User: The antibody Fv I'm studying covers a mostly helical surface of phosphoribosyl-ATP pyrophosphatase from Erythrobacter litoralis, where a hydrophobic patch adjoins many acidic residues. How does it sit there?

Target: MNTLQRLEATIAARRNADPDSSYVARLNAKGLPKMAEKVGEEATETVIAALTGSDEELVGEGADLIFHLLVLLQARGVSLDQVLAELDRREGLSGLDEKAKRGD

Starting design: VH: QVQLVQSGAEVKKPGASVKVSCKASGYTFTKYLIHWVRQAPGQGLEWMGYILPEIGLTKYHQNFKDRVTMTRDTSISTAYMELSRLRSDDTAVYYCARFDIGPLGPIGAVYWGQGTTVTVSS VL: DIVMSQSPSSLSASVGDRVTITCKSSQSFPPGSPKSRRLAWYQQKPGKSPKLLIYWVSNRQSGVPDRFSGSGSGTDFTLTISSLQPEDFATYYCQQGSYPPTFGQGTKLEIK

Backbone model:
Amino acid sequence: MNTLQRLEATIAARRNADPDSSYVARLNAKGLPKMAEKVGEEATETVIAALTGSDEELVGEGADLIFHLLVLLQARGVSLDQVLAELDRREGLSGLDEKAKRGD
Amino acid sequence: QVQLVQSGAEVKKPGASVKVSCKASGYTFTKYLIHWVRQAPGQGLEWMGYILPEIGLTKYHQNFKDRVTMTRDTSISTAYMELSRLRSDDTAVYYCARFDIGPLGPIGAVYWGQGTTVTVSS
Amino acid sequence: DIVMSQSPSSLSASVGDRVTITCKSSQSFPPGSPKSRRLAWYQQKPGKSPKLLIYWVSNRQSGVPDRFSGSGSGTDFTLTISSLQPEDFATYYCQQGSYPPTFGQGTKLEIK
């Protein structure tokens, strides 16, 4: 299981825990609007790190963004696999476009 | 030497707008956030928002988002903060500040402008 | 917003005293997150812009005397002045560096 799959499983395991005992549980207890707000905040911090910060800071903010995105998706019942399947679908459409350009 | 030099004091009536300038020198203006912080007489520091000059990206504190606009002109290394629909409780010193960032993220405001006093009175 | 609560609001002390000012955050951060360490302290004298003293909890800014130190973890942070000097009478602010960055309400340090 890759790192993102393990992270998704960890988020699922902790979302209904005692809010006093884990950050994930606390974030879930605050509700969907707060989870959505966190994604926007981390996206902005990633932009700032990319344009003004070090590579190390950008890696850290990127990790924070991915984490909070997975929390938000799970709150809405959307899995990582569903997102990856959509990306795979888009790659297939790109390949069909290239074939059309060759006149096949 | 890094310097942030702000425009002069302003006296305004309620309902008017004020635009404060902050001219930066001694560094690459586009590579650092400029934050705006105000301080009412006898009160603490209040963060208003920031601008990233390279792309004009702004973030405003919720208390000001309906009335504040932060802009910049990169050709003259100058940031601006405009506050509209002024009220008497907007009387304050307004500061611009350059926030520095390091490996653990924001360090804080290392360089400050001298402050611009805005007085709102009828 | 993260609320930063400073204690005390004001303090009277004599030259040579050891002074401790505390700052408490309304919100903790995940273990291992660098965000838990983005805590700064500023000094401000009347009519002057604030001056950064301490960043990332315990790092002294260049030019800040050794008598200033910072410490803390989680939600509880302190600024210590080990031997108070005449020029240290000022107002002190903590600030957390998450978005939006927020300041404590300040601690006024006065001569006794």

Advisor: Numbering each chain sequentially, VH L33 and Y50 rest on target I48, while VH L52 and I55 cover target L51. VL K35 forms salt bridges with target E42, E45 and D64, and VL R38 with target E61. Every structure and outcome here is computed from modeled complexes, not measured.

User: Does VH G105K + VL K35R make the association less stable?

Advisor: Yes, it is predicted to be less stable, so the starting design remains the current lead. VH G105 originally grazes target E57, and VL K35 sits among carboxylates. The variant cannot be placed reliably, leaving the cause open.

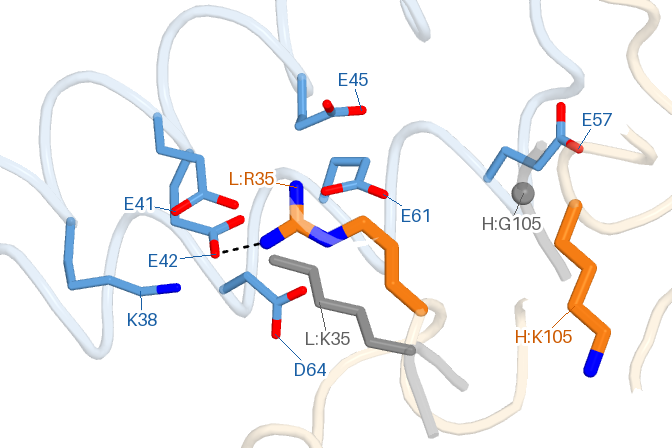
VL K35R and VH G105K near target E42, E45, E57 and D64, with old side chains gray, new ones orange and target residues blue. Here and below, any dashes link polar atoms that lie close in one sampled model; the discussion ignores those that don't recur across predictions.

User: Evaluate VH E54I + I101Y: better binder, worse or equivalent?

Advisor: A worse predicted binder. VH E54 skims target L51, and VH I101 skims target I48, T52, G53 and E57. Tyrosine might crowd that spot, but no dependable arrangement emerges to show it.

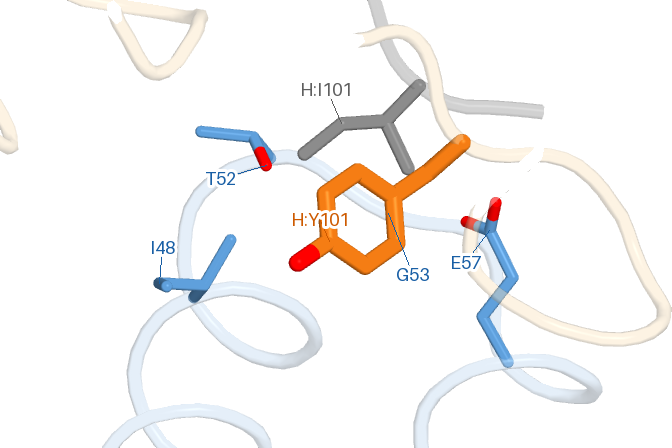
VH I101Y near target I48, T52, G53 and E57.

User: How does VH P103H + VL R38Y fare against the current lead?

Advisor: It is predicted to fare worse. VH P103 lies lightly against target S54, E56 and E57. Tyrosine cannot reproduce the VL R38 salt bridge to target E61, a plausible cost, though the new geometry is uncertain.

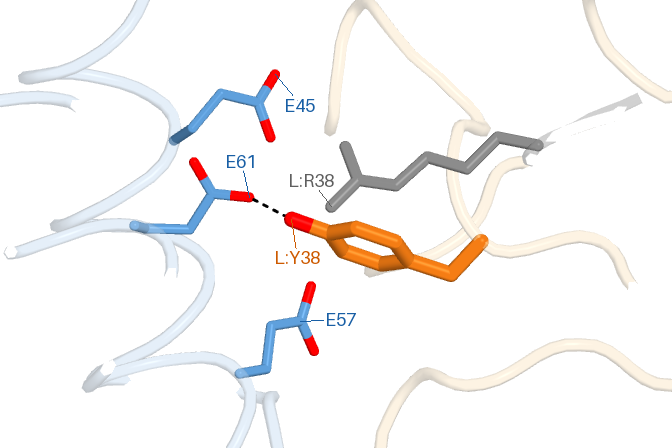
VL R38Y beside target E45, E57 and E61.

User: Does VH P103T + VL P34R do anything to binding?

Advisor: Yes, it strengthens predicted binding and becomes the current lead. VH T103 keeps proline's light contacts. VL P34 has no steady partner, whereas arginine forms a salt bridge with target E56. Positive charge suits this acidic site, but either mutation could be responsible.

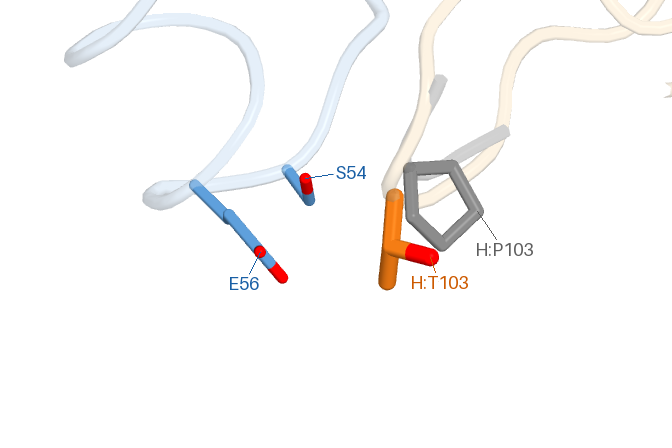
VH P103T beside target S54 and E56.

User: Does VH Y50W destabilize the association?

Advisor: Yes, predicted stability falls. The tyrosine rests against target I48, while the tryptophan variant has no trustworthy placement. The larger ring may not fit.

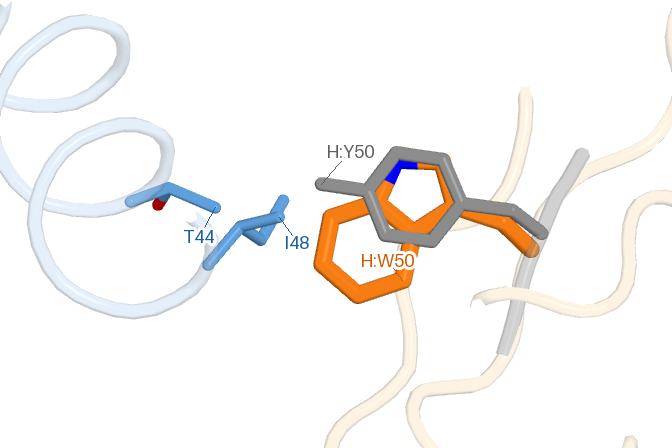
VH Y50W near target T44 and I48.

User: Is VL F29G + P101L better, worse or equivalent?

Advisor: Equivalent in prediction, so it is not kept. Neither original residue steadily touches the target. VL G29 brushes target Y23 and R26, and VL L101 stays unengaged. Contacts gained elsewhere, including VH L57 on target I48, bring no evident benefit.

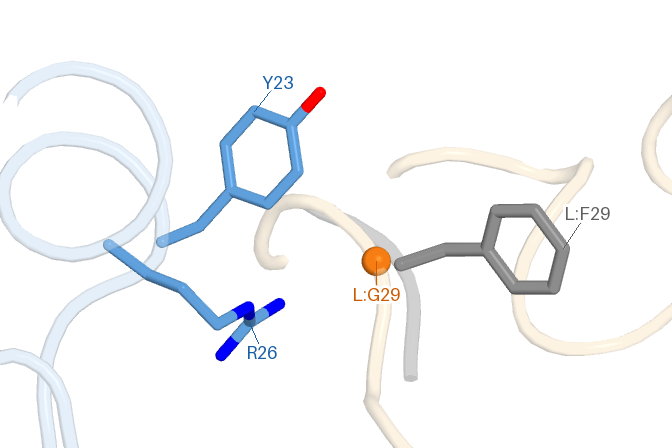
VL F29G near target Y23 and R26.

User: How does VH P106I + VL R34L compare?

Advisor: It is expected to fare about equally, and the current lead stays. VH 106 grazes target E57 either way. VL L34 gives up the salt bridge to target E56, while VL S33 gains a hydrogen bond to target D64. That bridge seems dispensable, or its loss is offset.

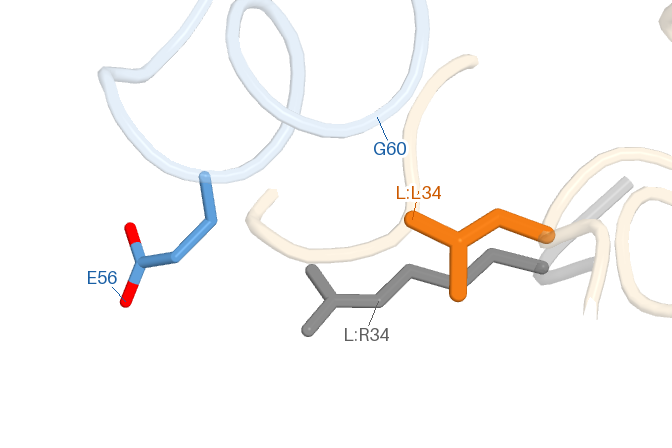
VL R34L near target E56 and G60.

User: Does VH L104Y + VL F29G affect binding at all?

Advisor: Yes, modeled binding strengthens, making this the current lead. VH L104 only brushes target E57, whereas tyrosine lies against target E56, and the VH T103 backbone gains a hydrogen bond to target S54. VL G29 just reaches target Y23. The broad ring may seat CDR-H3 better, though its contribution is not isolated.

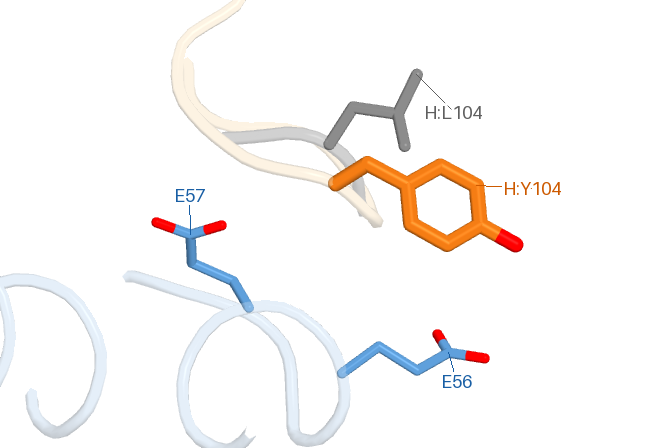
VH L104Y beside target E56 and E57.

User: Does VH I101R make the complex less stable?

Advisor: No, it is predicted to be more stable and becomes the current lead. Arginine preserves isoleucine's contact with target T52 and adds a salt bridge to target E57. Its long stem and charged tip apparently serve both partners, even though VH G105 and VL R38 lose their links to target E57.

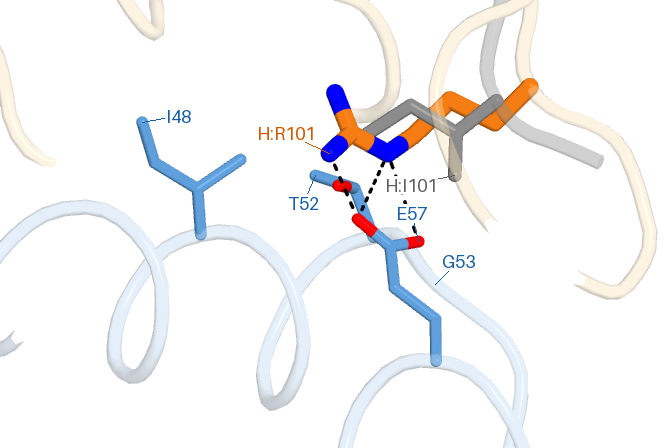
VH I101R among target I48, T52, G53 and E57.

User: Evaluate VH Y50M: better, worse or equivalent?

Advisor: A worse binder, by prediction. Methionine still meets target I48, so the contacts do not explain the drop. With tryptophan also unfavorable, tyrosine's particular shape or hydroxyl may matter.

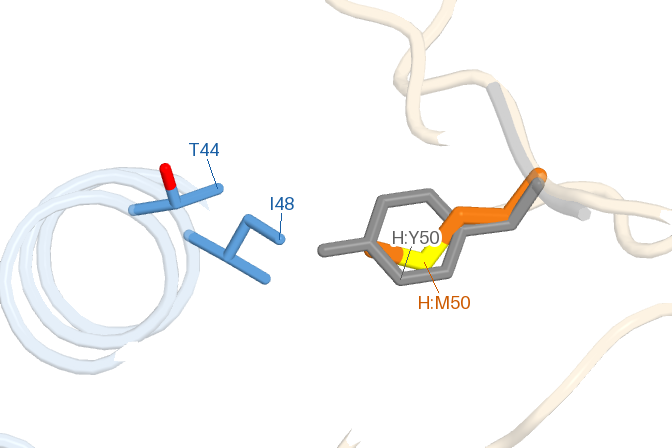
VH Y50M near target T44 and I48.

User: How does VL P31E + P101L fare?

Advisor: About equally in the predictions, so it is set aside. Where VL P31 grazes target Y23, glutamate hydrogen-bonds to that residue's backbone and pairs with target R14. VL 101 still has no steady partner. The cost of stripping water from the charges may cancel the gain.

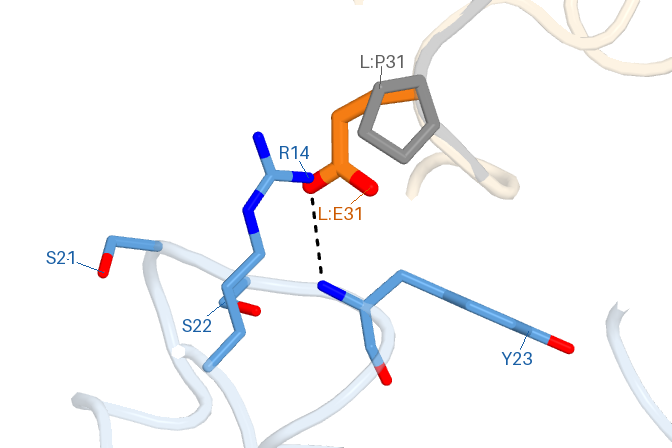
VL P31E near target R14 and Y23.

User: Does VL P30W + K35H change binding?

Advisor: Yes, it weakens predicted binding. Tryptophan extends proline's contact with target Y23 to D64 and F67. Histidine touches target E45 and hydrogen-bonds to E61, but lysine's salt bridges to target E42, E45, E61 and D64 disappear. Mostly neutral histidine probably suits this cluster poorly, although tryptophan could share the blame.

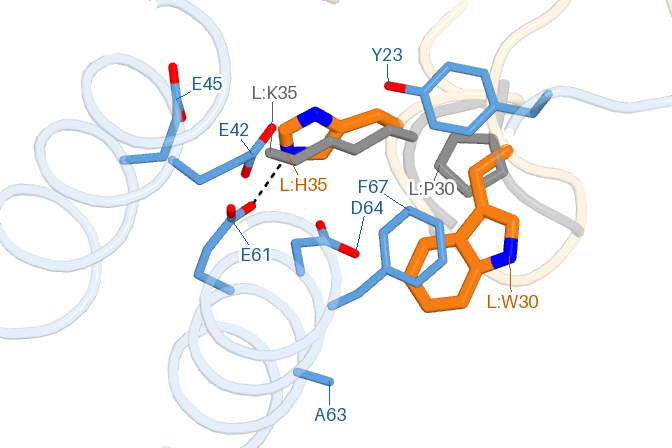
VL P30W + K35H with target Y23, E42, E45, E61, D64 and F67.

User: Does VH R101I + Y104S loosen the association?

Advisor: Yes, it is predicted to be far less stable. Isoleucine keeps target T52 but loses the bridge to E57, and serine lacks tyrosine's contact with target E56. VH T103 also loses its backbone bond to target E57, suggesting that these loop residues support one another.

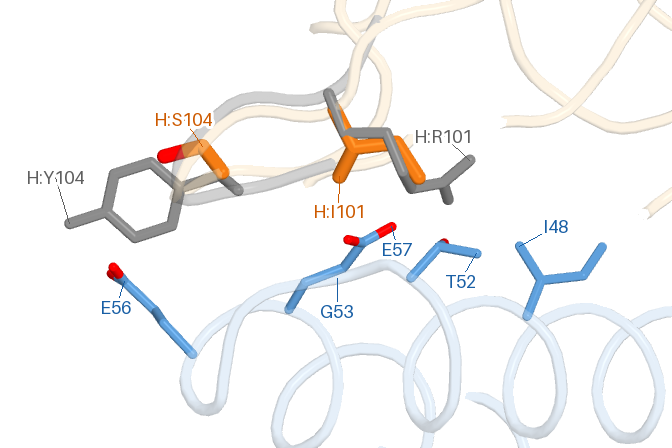
VH R101I + Y104S near target T52, E56 and E57.

User: Is VH L52W + K59N a better, worse or equivalent binder?

Advisor: A far worse predicted binder. Tryptophan covers target L51 and T52 as leucine does, but asparagine retains little of lysine's contact with target T44. VH I55 and L57 lose their hold on target L51 and I48, respectively, perhaps displaced by the added bulk.

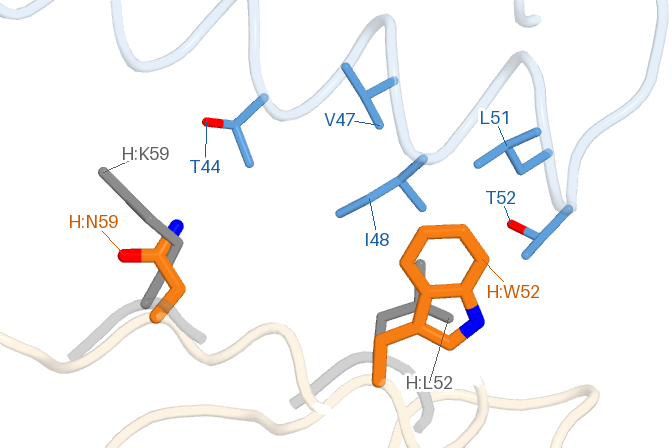
VH L52W + K59N near target T44, I48, L51 and T52.

User: How does VH R101I + T103P compare with the current lead?

Advisor: It is predicted to fare far worse. Both the salt bridge and the VH T103 backbone bond to target E57 vanish, although the bond to target S54 survives. Proline has no backbone NH to donate, which may compound the loss of arginine.

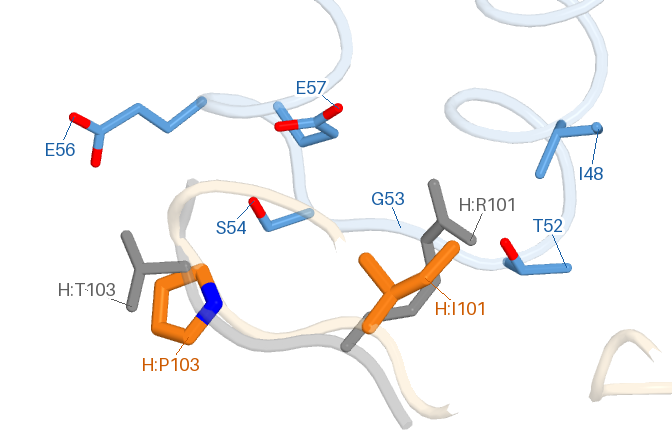
VH R101I + T103P near target T52, S54, E56 and E57.

User: Does VL G29Y do anything to binding?

Advisor: Yes, computed binding weakens. Glycine skims target Y23, and tyrosine adds only a glancing contact with target K38. Meanwhile VH L52 loses target T52 and VH L57 loses target I48, so a ring here may shift the whole Fv.

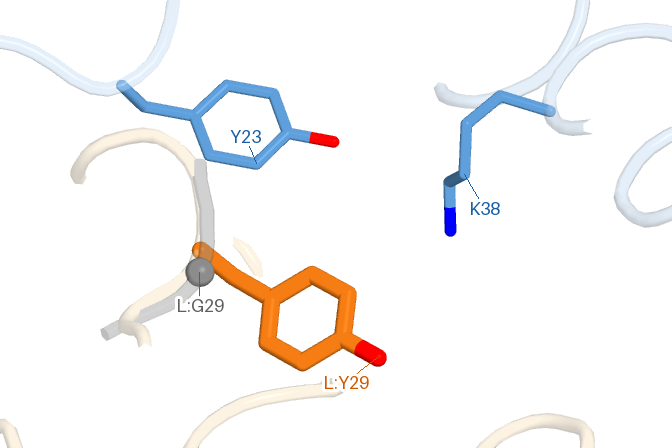
VL G29Y near target Y23 and K38.

User: Does VL Q27D + P30I make the association less stable?

Advisor: No, predicted stability is about the same, and the current lead stays. Aspartate turns a contact with target R26 into a salt bridge, and isoleucine reaches beyond target Y23 to D64, F67 and H68. Losses may balance this: VH Y104 leaves target E56, and VL K35 loses its bridge to target E45.

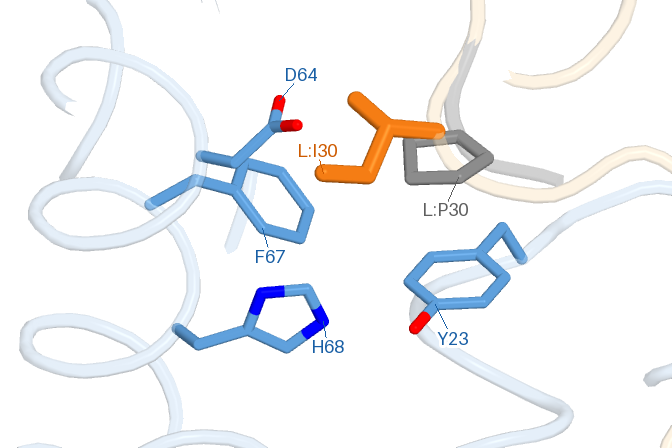
VL P30I near target Y23, D64, F67 and H68.

User: Which design is best overall?

Advisor: The one carrying VH I101R + P103T + L104Y and VL F29G + P34R. It is predicted to bind far better than the start, with moderate confidence in its interface.

Final design: VH: QVQLVQSGAEVKKPGASVKVSCKASGYTFTKYLIHWVRQAPGQGLEWMGYILPEIGLTKYHQNFKDRVTMTRDTSISTAYMELSRLRSDDTAVYYCARFDRGTYGPIGAVYWGQGTTVTVSS VL: DIVMSQSPSSLSASVGDRVTITCKSSQSGPPGSRKSRRLAWYQQKPGKSPKLLIYWVSNRQSGVPDRFSGSGSGTDFTLTISSLQPEDFATYYCQQGSYPPTFGQGTKLEIK

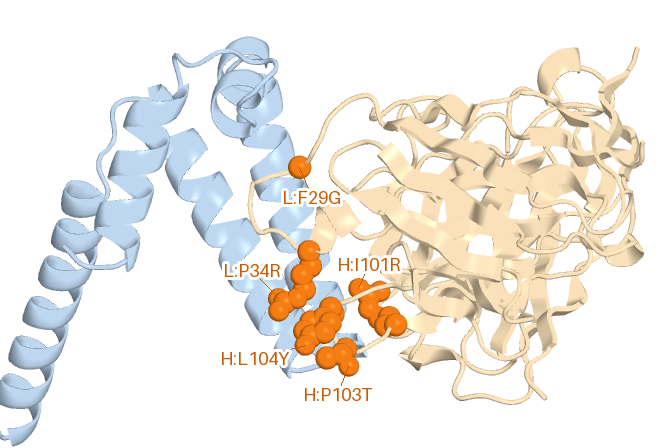
The final complex, with the target pale blue, the binder pale orange and side chains that differ from the start as orange spheres.

User: What does this target want from a binder?

Advisor: The predictions favor positive charge facing its carboxylates: lysine at VL 35, arginine at VL 38 and, most directly supported, arginine at VH 101. Along target S54, E56 and E57, they favor threonine at VH 103, with its backbone free to bond, and tyrosine at VH 104, though both come from paired mutations.

Over target I48 and L51, they favor tyrosine at VH 50 and retaining the aliphatic residues at VH 33, 52, 55 and 57, with VH K59 against target T44. They argue against removing the central positive charges, restoring proline at VH 103, or adding bulk at VH 50, VL 29 and possibly VH 52. Extra contacts around target Y23 bring no clear predicted gain.